The target is the large ribosomal subunit protein bL21 from the Patescibacteria group, possibly just one domain of it, and the binder is a nanobody.

Target sequence: MANTQAVIELSGHQHLVSKDDTFSVDQHLDLEVGKTFTTDQVLLVIEDDKATVGTPLVKGASVTLKVEELGKGKKIDISRFKAKSRYRRRKGHRQPQTKLTVTKISLK

Starting nanobody: EVQLQASGGGLVQAGGSLRLSCAASGSISNIISMAWYRQSPGKERELVAKSVYRRGFPADSVKGRFTISNDAAKNTVDLQMNSLKPEDTAVYYCNALVRNRYRSSGSVEDVWGQGTQVTVSS

In silico complex, binder last:
């Protein structure tokens, strides 16, 4: 059960992550695939049943993320034959998604 | 879904004590942590104490006076408030951080209970 986890906030959403986890965010990031970036928006760090609680952020904590994919969320074509759907994005109800991998969780 | 029910608020004299209780129901296996927040009129909601894996972490402003404890079998989190001061007067809210099993892996969200008023008279 030895494991370091963190709760981070990205794009208005919170994620519970561990090293090597992969997850997606509903946001287009202006980064190339393969690049990494580090966030200090860490709300909670959990280590082997210990925890460091942010108020609101955990000082000295950071999470490094690698961009795996840049893309758009998938959605189901609800009828296939709703012809006015020539291929047009409208409504904006599906945001671009970015797939990220956690490469490092650092506390200080 | 997780639902939270808070209780135990009221009026108390400065220097007195009060115990708040928060019970969780529903999909409780998705709960990662529970916490108490408070909000005074005109101020932002602030963390009072958080319980993660049955360990309590009071905020600095109440450290030594408030203790958070939990009963994993009942999925309740209690806030024991001692040496109460007028500045502790606020609406207290129970919170849970919960996995969102319908979103991408790792997604979590806050769930809030109803507020309970605590009033500390001088």
């Amino acid at each position: 059960m030895a494991n370091t986890q963190a709760v981070i906030e990205l794009s208005g959403h919170q994620h519970l992550v561990s090293k090597d986890d992969t997850f997606s965010v509903d946001q287009h990031l202006d980064l190339e695939v393969g690049k990494t970036f580090t966030t200090d928006q860490v709300l909670l760090v959990i280590e082997d049943d210990k925890a460091t609680v942010g108020t609101p952020l955990v000082k000295g904590a950071s999470v490094t993320l690698k961009v795996e994919e840049l893309g758009k969320g998938k959605k189901i074509d609800i009828s296939r034959f709703k012809a006015k759907s020539r291929y047009r994005r409208r409504k904006g109800h599906r945001q671009p998604q970015t797939k990220l991998t956690v490469t490092k969780i650092s506390l200080k | 879904e997780v639902q939270l029910q808070a209780s135990g608020g009221g009026l108390v004299q400065a220097g007195g004590s009060l115990r708040l209780s928060c019970a969780a129901s529903g999909s409780i296996s998705n709960i990662i942590s529970m916490a108490w927040y408070r909000q005074s009129p005109g101020k932002e909601r602030e963390l009072v104490a958080k319980s993660v894996y049955r360990r309590g972490f009071p905020a600095d402003s109440v450290k030594g006076r408030f203790t958070i404890s939990n009963d994993a079998a009942k999925n309740t989190v209690d806030l024991q408030m001692n040496s109460l001061k007028p500045e502790d007067t606020a609406v207290y809210y129970c919170n849970a951080l919960v996995r969102n099993r319908y979103r991408s892996s790792g997604s979590v969200e806050d769930v809030w209970g109803q507020g309970t008023q605590v009033t500390v008279s001088s």

Residues are numbered sequentially along each chain, not by an antibody scheme. All structures and outcomes here are computed predictions, plausible but untested by experiment.

The nanobody's CDR3 loop lies along a target strand, with G106 and V108 pairing backbone to backbone with the target's L16 and Q14. Around this pairing, the binder's D110 hydrogen-bonds to Q14, S104 bonds to the backbone of S24, R103 forms a salt bridge with D26, and L97 rests on V7. I32 in CDR1 leans on the target's L16.

CDR2 covers a largely hydrophobic patch. Its V52 meets the target's L44, I46 and A51, K50 lies against V53, and F57 covers A51 and V53. The binder's Y53 bonds to Q5 and touches I46, while R55 reaches D49. Each variant is built on the best design so far, called the reference, and compared with it.

What happens with F57→S + D110→N?

The modelled interface deteriorates sharply, and the starting design remains the reference. The variant has no reliable pose, so its contacts cannot be read. Serine removes the ring that covered the target's A51 and V53, and asparagine removes the charge from the partner of Q14. Either or both could be responsible.

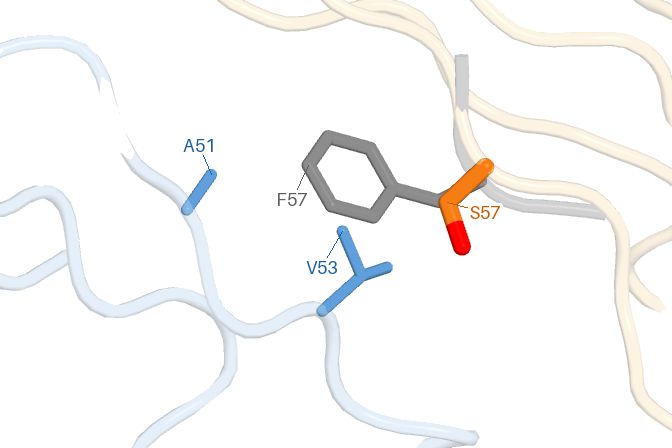
F57→S near the target's A51 and V53, with the variant overlaid on the earlier pose, the old side chain gray, the new one orange and target residues blue. Each close-up shows one of several predicted models, with close polar atoms joined by dashes; the description keeps to bonds found in a majority of the models.

How does L97→F + G106→N fare?

It is inferior by the score and is set aside. F97 reaches beyond the target's V7 to L43 and L44. N106 keeps the backbone pairing with L16, adds side-chain hydrogen bonds to that backbone and to D21, and touches F23. However, the binder's V52 leaves L44, S104 lets go of S24, and D110 loses Q14. The new contacts may come at the expense of the existing fit, though the blame cannot be divided here.

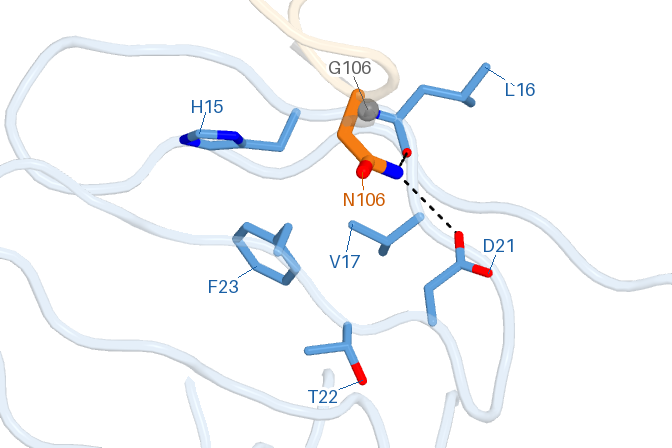
G106→N among the target's H15, L16, V17, D21, T22 and F23.

What does Y53→R do?

The modelled interface improves, and this variant becomes the reference. Like tyrosine, arginine bonds to the target's Q5 and lies against I46, but it also hydrogen-bonds to the backbone of D48. Its long, flexible stem probably stands in for the ring, while its positive tip suits a loop carrying the acidic D48 and D49.

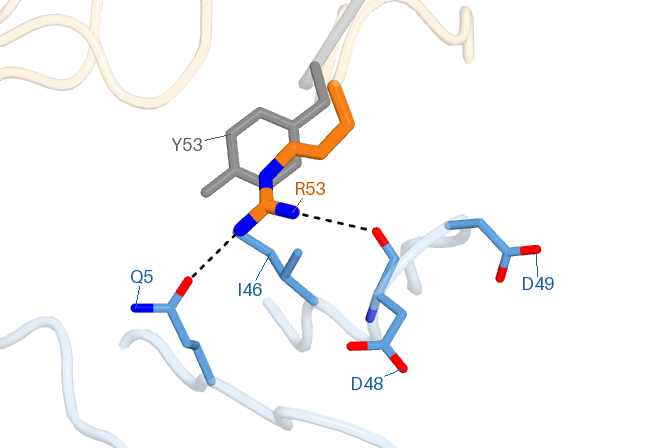
Y53→R beside the target's Q5, I46, D48 and D49.

And D110→N on its own?

This variant is far inferior by the score, so the reference stands. The aspartate's hydrogen bond to the target's Q14 dwindles to a glancing contact, and the binder's S104 loses its bond to S24. Asparagine is nearly the same size, which suggests that the charged carboxylate, a stronger hydrogen-bond acceptor, is what matters.

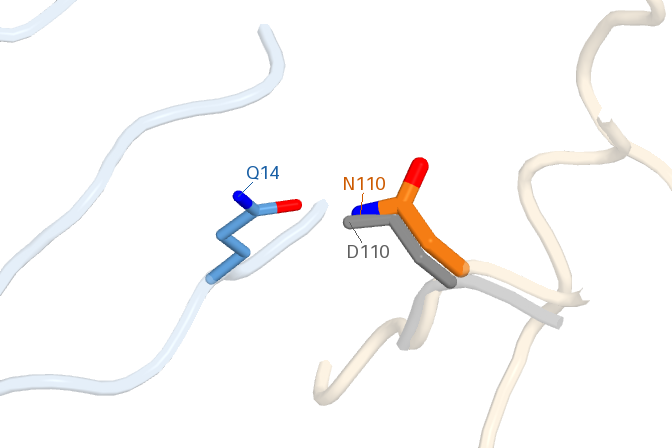
D110→N next to the target's Q14.

What comes of S107→E?

The modelled interface is essentially unchanged, and the mutation is not kept. Serine only grazed the target's Q14 and H15, whereas glutamate lies against H13 and hydrogen-bonds to it. Meanwhile the binder's S104 loses S24 and V108 slips off H15, so gains and losses may cancel.

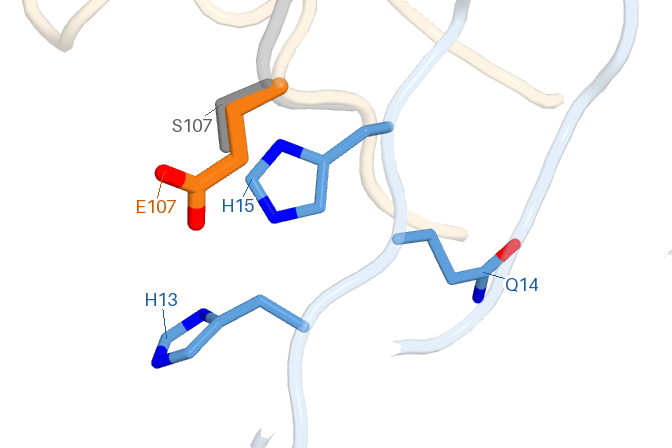
S107→E with the target's H13, Q14 and H15.

What is the effect of F57→L?

The modelled interface deteriorates, and F57 stays. Leucine still touches the target's A51 and V53, and the binder's K50 even picks up L44. The contacts alone do not explain the decline, but a flat aromatic ring may cover this patch better than a smaller, branched side chain.

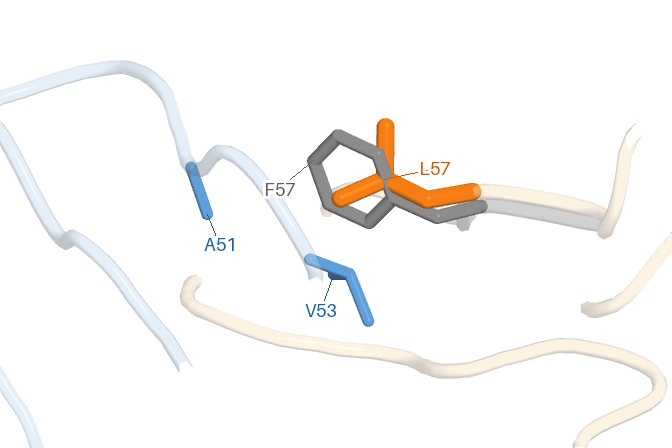
F57→L over the target's A51 and V53.

Where does Y102→R + G106→N lead?

To a design that is superior by the score, and both mutations enter the reference. Position 102 has no lasting contact with the target before or after. N106 retains glycine's backbone pairing with the target's L16 and again adds bonds to that backbone and D21, plus contact with F23, although the binder's S104 releases S24. Asparagine offers the more visible explanation, but an indirect contribution from R102 cannot be excluded.

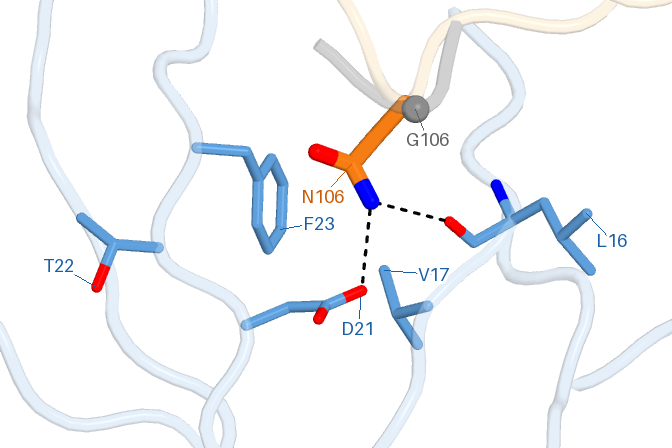
G106→N surrounded by the target's L16, V17, D21, T22 and F23.

What does L97→F do by itself?

The modelled interface deteriorates greatly, so leucine is retained. As before, the ring extends from the target's V7 to L43 and L44, and now the binder's R99 and V108 also touch L16. These added contacts give no obvious reason for the loss. The ring may be too bulky for the space, which would also fit the earlier variant containing it.

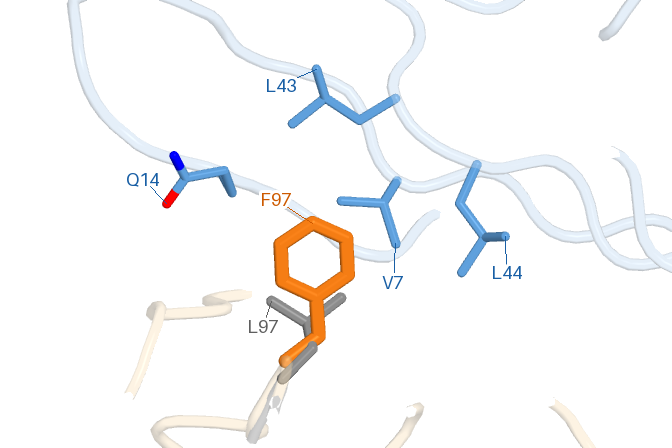
L97→F amid the target's V7, Q14, L43 and L44.

How does N106→W + V108→Q turn out?

It falls far below the reference by the score and is dropped. No dependable pose emerges. Both mutations affect residues paired with the target strand: tryptophan replaces the amide that bonded to L16 and D21, and polar glutamine replaces the valine lying on Q14 and H15. Disrupted pairing is plausible, but neither mutation can be singled out.

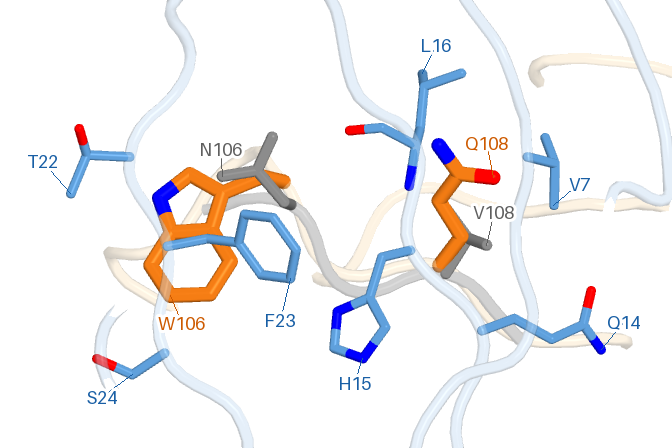
N106→W + V108→Q overlaid on the earlier pose, near the target's V7, Q14, H15, L16, T22, F23 and S24.

What follows from K50→S in the binder?

By the score the variant is inferior, and lysine stays. Serine still touches the target's V53, but the binder's L97 loses V7 while R99 and V108 settle against L16. Lysine's long hydrocarbon stem may fill space that helps seat the nanobody.

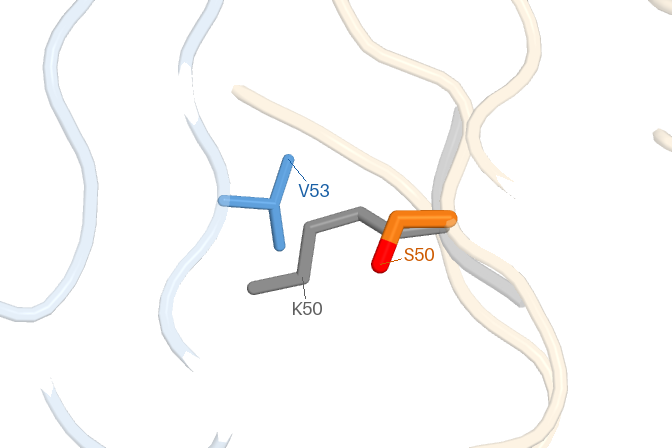
The binder's K50→S beside the target's V53.

What about R103→N + S107→T?

The modelled interface deteriorates, and neither mutation is adopted. In the reference, R103 lies against the target's H13, bonds to it and forms a salt bridge with D26. The shorter, neutral asparagine holds none of these, and T107, like serine, only skims the strand. The binder's S105 gains bonds to H15 and S24, and V108 trades H15 for L16, but N106 loses its side-chain bonds. The loop appears to rearrange, with either mutation a possible cause.

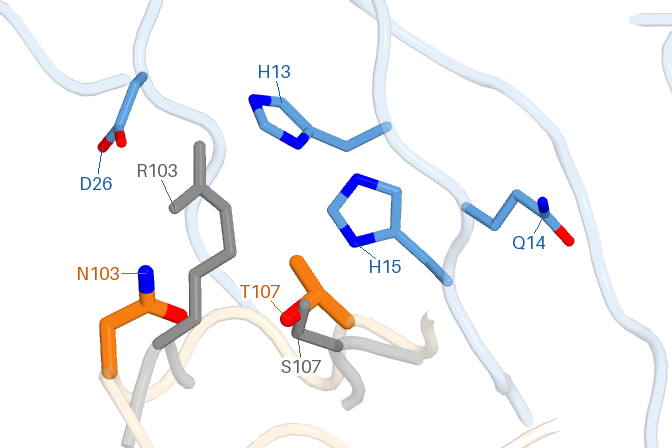
R103→N + S107→T with the target's H13, Q14, H15 and D26.

How does D110→Q compare?

It is much inferior by the score, leaving the reference as it was. Glutamine only brushes the target's Q14, where aspartate made a hydrogen bond. The binder's R103 also loses its bond to H13, though V108 gains contact with L16. A neutral amide again seems a poor substitute for the carboxylate.

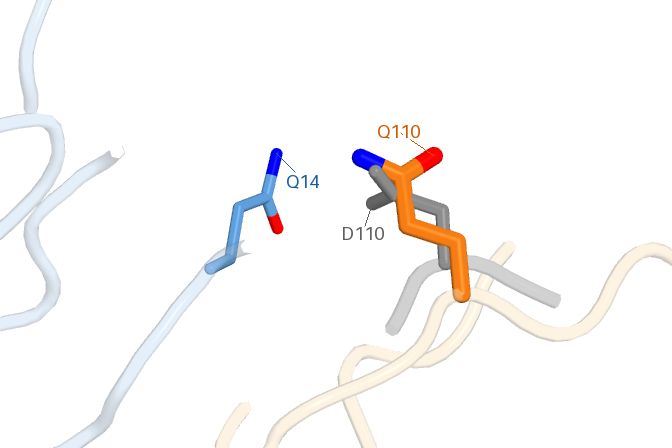
D110→Q facing the target's Q14.

What does V108→I bring?

An inferior result by the score, so valine remains. Isoleucine preserves the backbone pairing with the target's Q14 and the contacts with Q14 and H15. It also reaches V7, which the binder's L97 then loses. The extra carbon may simply displace a neighbor that was already well placed.

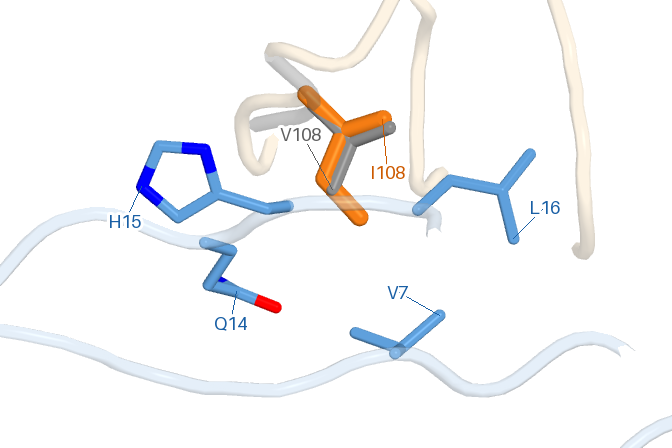
V108→I against the target's V7, Q14, H15 and L16.

What happens with I32→K?

The modelled interface deteriorates markedly, and the mutation is discarded. Lysine touches the target's L16 just as isoleucine did, so the contacts reveal little. The likely cost is placing a charge, which prefers water, against a hydrophobic side chain.

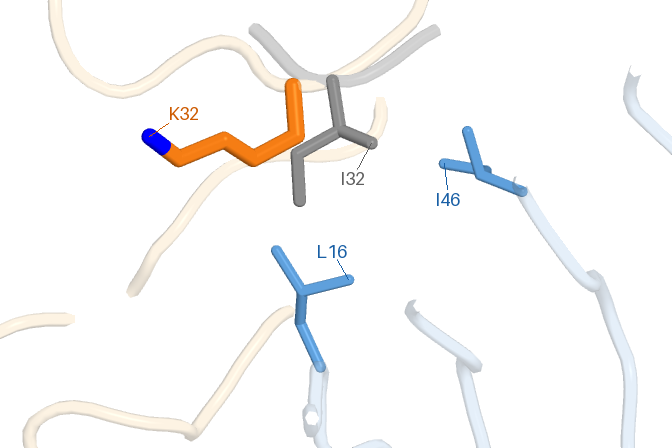
I32→K near the target's L16 and I46.

How does G56→L + D110→E perform?

The score puts it far behind the reference, which is kept. Neither residue at position 56 makes stable contact with the target. Glutamate keeps the negative charge but scarcely meets the target's Q14, while the binder's R99 and V108 gain contact with L16. Aspartate's length may therefore matter as well as its charge, although losing a flexible glycine could also hurt CDR2.

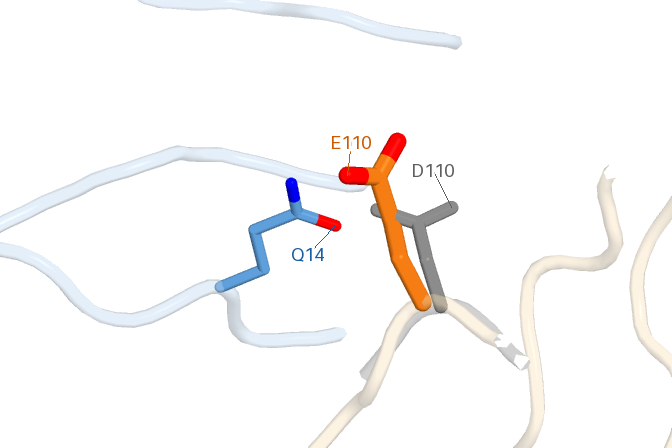
D110→E alongside the target's Q14.

What is the result of F57→Y?

With this mutation the modelled interface improves, giving a new reference. The ring still covers the target's A51 and V53, and the added hydroxyl allows a hydrogen bond to the backbone of A51. The binder's R55 also comes to rest on D49. Together with the leucine result, this suggests that the site favors an aromatic ring, ideally with a polar tip.

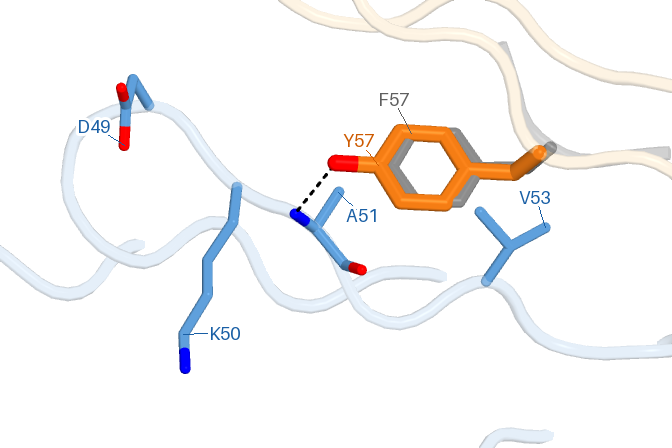
F57→Y with the target's D49, K50, A51 and V53.

And K50→W + R103→N in the binder?

Here the modelled interface deteriorates steeply, so both are rejected. Tryptophan touches the target's L44 as well as V53, while N103 gives up the bond to H13. The binder's R55 loses D49 and L97 loses V7, and new contacts from R99, S104 and S105 evidently do not compensate. Crowding by the large ring and loss of the arginine could both contribute.

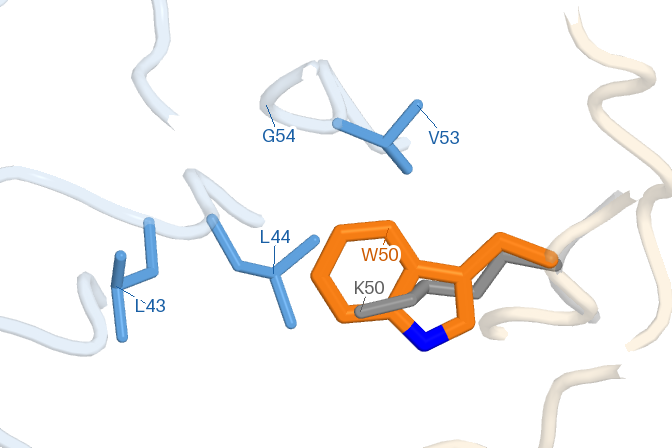
The binder's K50→W among the target's L43, L44, V53 and G54.

What does N106→F change?

By the score it is about level with the reference, and asparagine stays. Phenylalanine keeps the backbone pairing with the target's L16 and gives up the side-chain hydrogen bonds, lying instead across D21, T22 and F23. Broader surface contact seems able to replace polar bonding here.

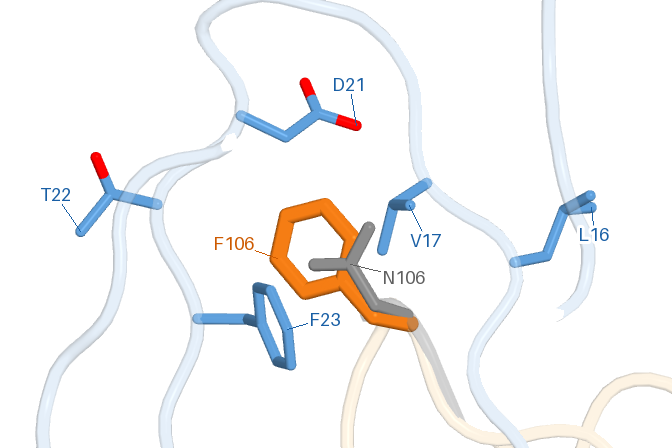
N106→F near the target's L16, V17, D21, T22 and F23.

The best design overall carries Y53→R + F57→Y + Y102→R + G106→N. It is far superior to the start by the score, and its interface is predicted with confidence.

Final nanobody: EVQLQASGGGLVQAGGSLRLSCAASGSISNIISMAWYRQSPGKERELVAKSVRRRGYPADSVKGRFTISNDAAKNTVDLQMNSLKPEDTAVYYCNALVRNRRRSSNSVEDVWGQGTQVTVSS

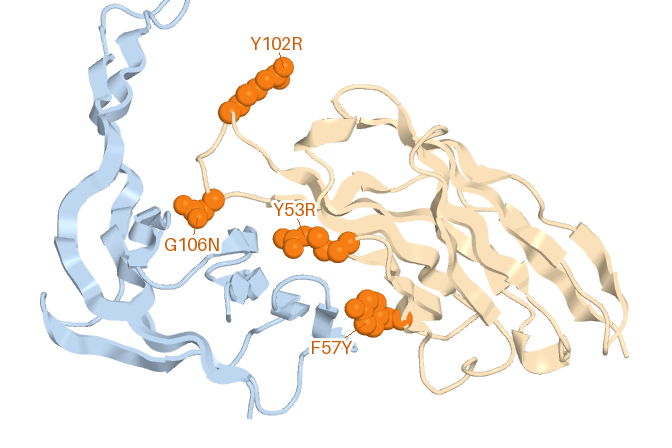
The final complex, with the target pale blue, the binder pale orange and side chains that differ from the start as orange spheres.

What does this target want from a binder?

The predictions favor a CDR3 that pairs its backbone with the target's Q14 and L16, supported by closely fitting hydrophobic residues: valine at binder position 108, leucine at 97 and isoleucine at 32. Aspartate at 110 is preferred as the partner of Q14. Position 106 accepts asparagine or phenylalanine near the target's D21 and F23. Arginine at 103, bonded to H13, seems worth keeping, though it was never changed alone.

In CDR2, the predictions favor side chains that combine hydrophobic contact with a hydrogen bond to the target's backbone: arginine at 53 across I46 to D48, and tyrosine at 57 over A51 and V53. Lysine at binder position 50 is preferred to the alternatives tried.

They argue against extra bulk at 97 or 108, lysine at 32, shrinking 50 or 57, and replacing D110. Extra contacts tend to bring no predicted benefit when they displace existing ones.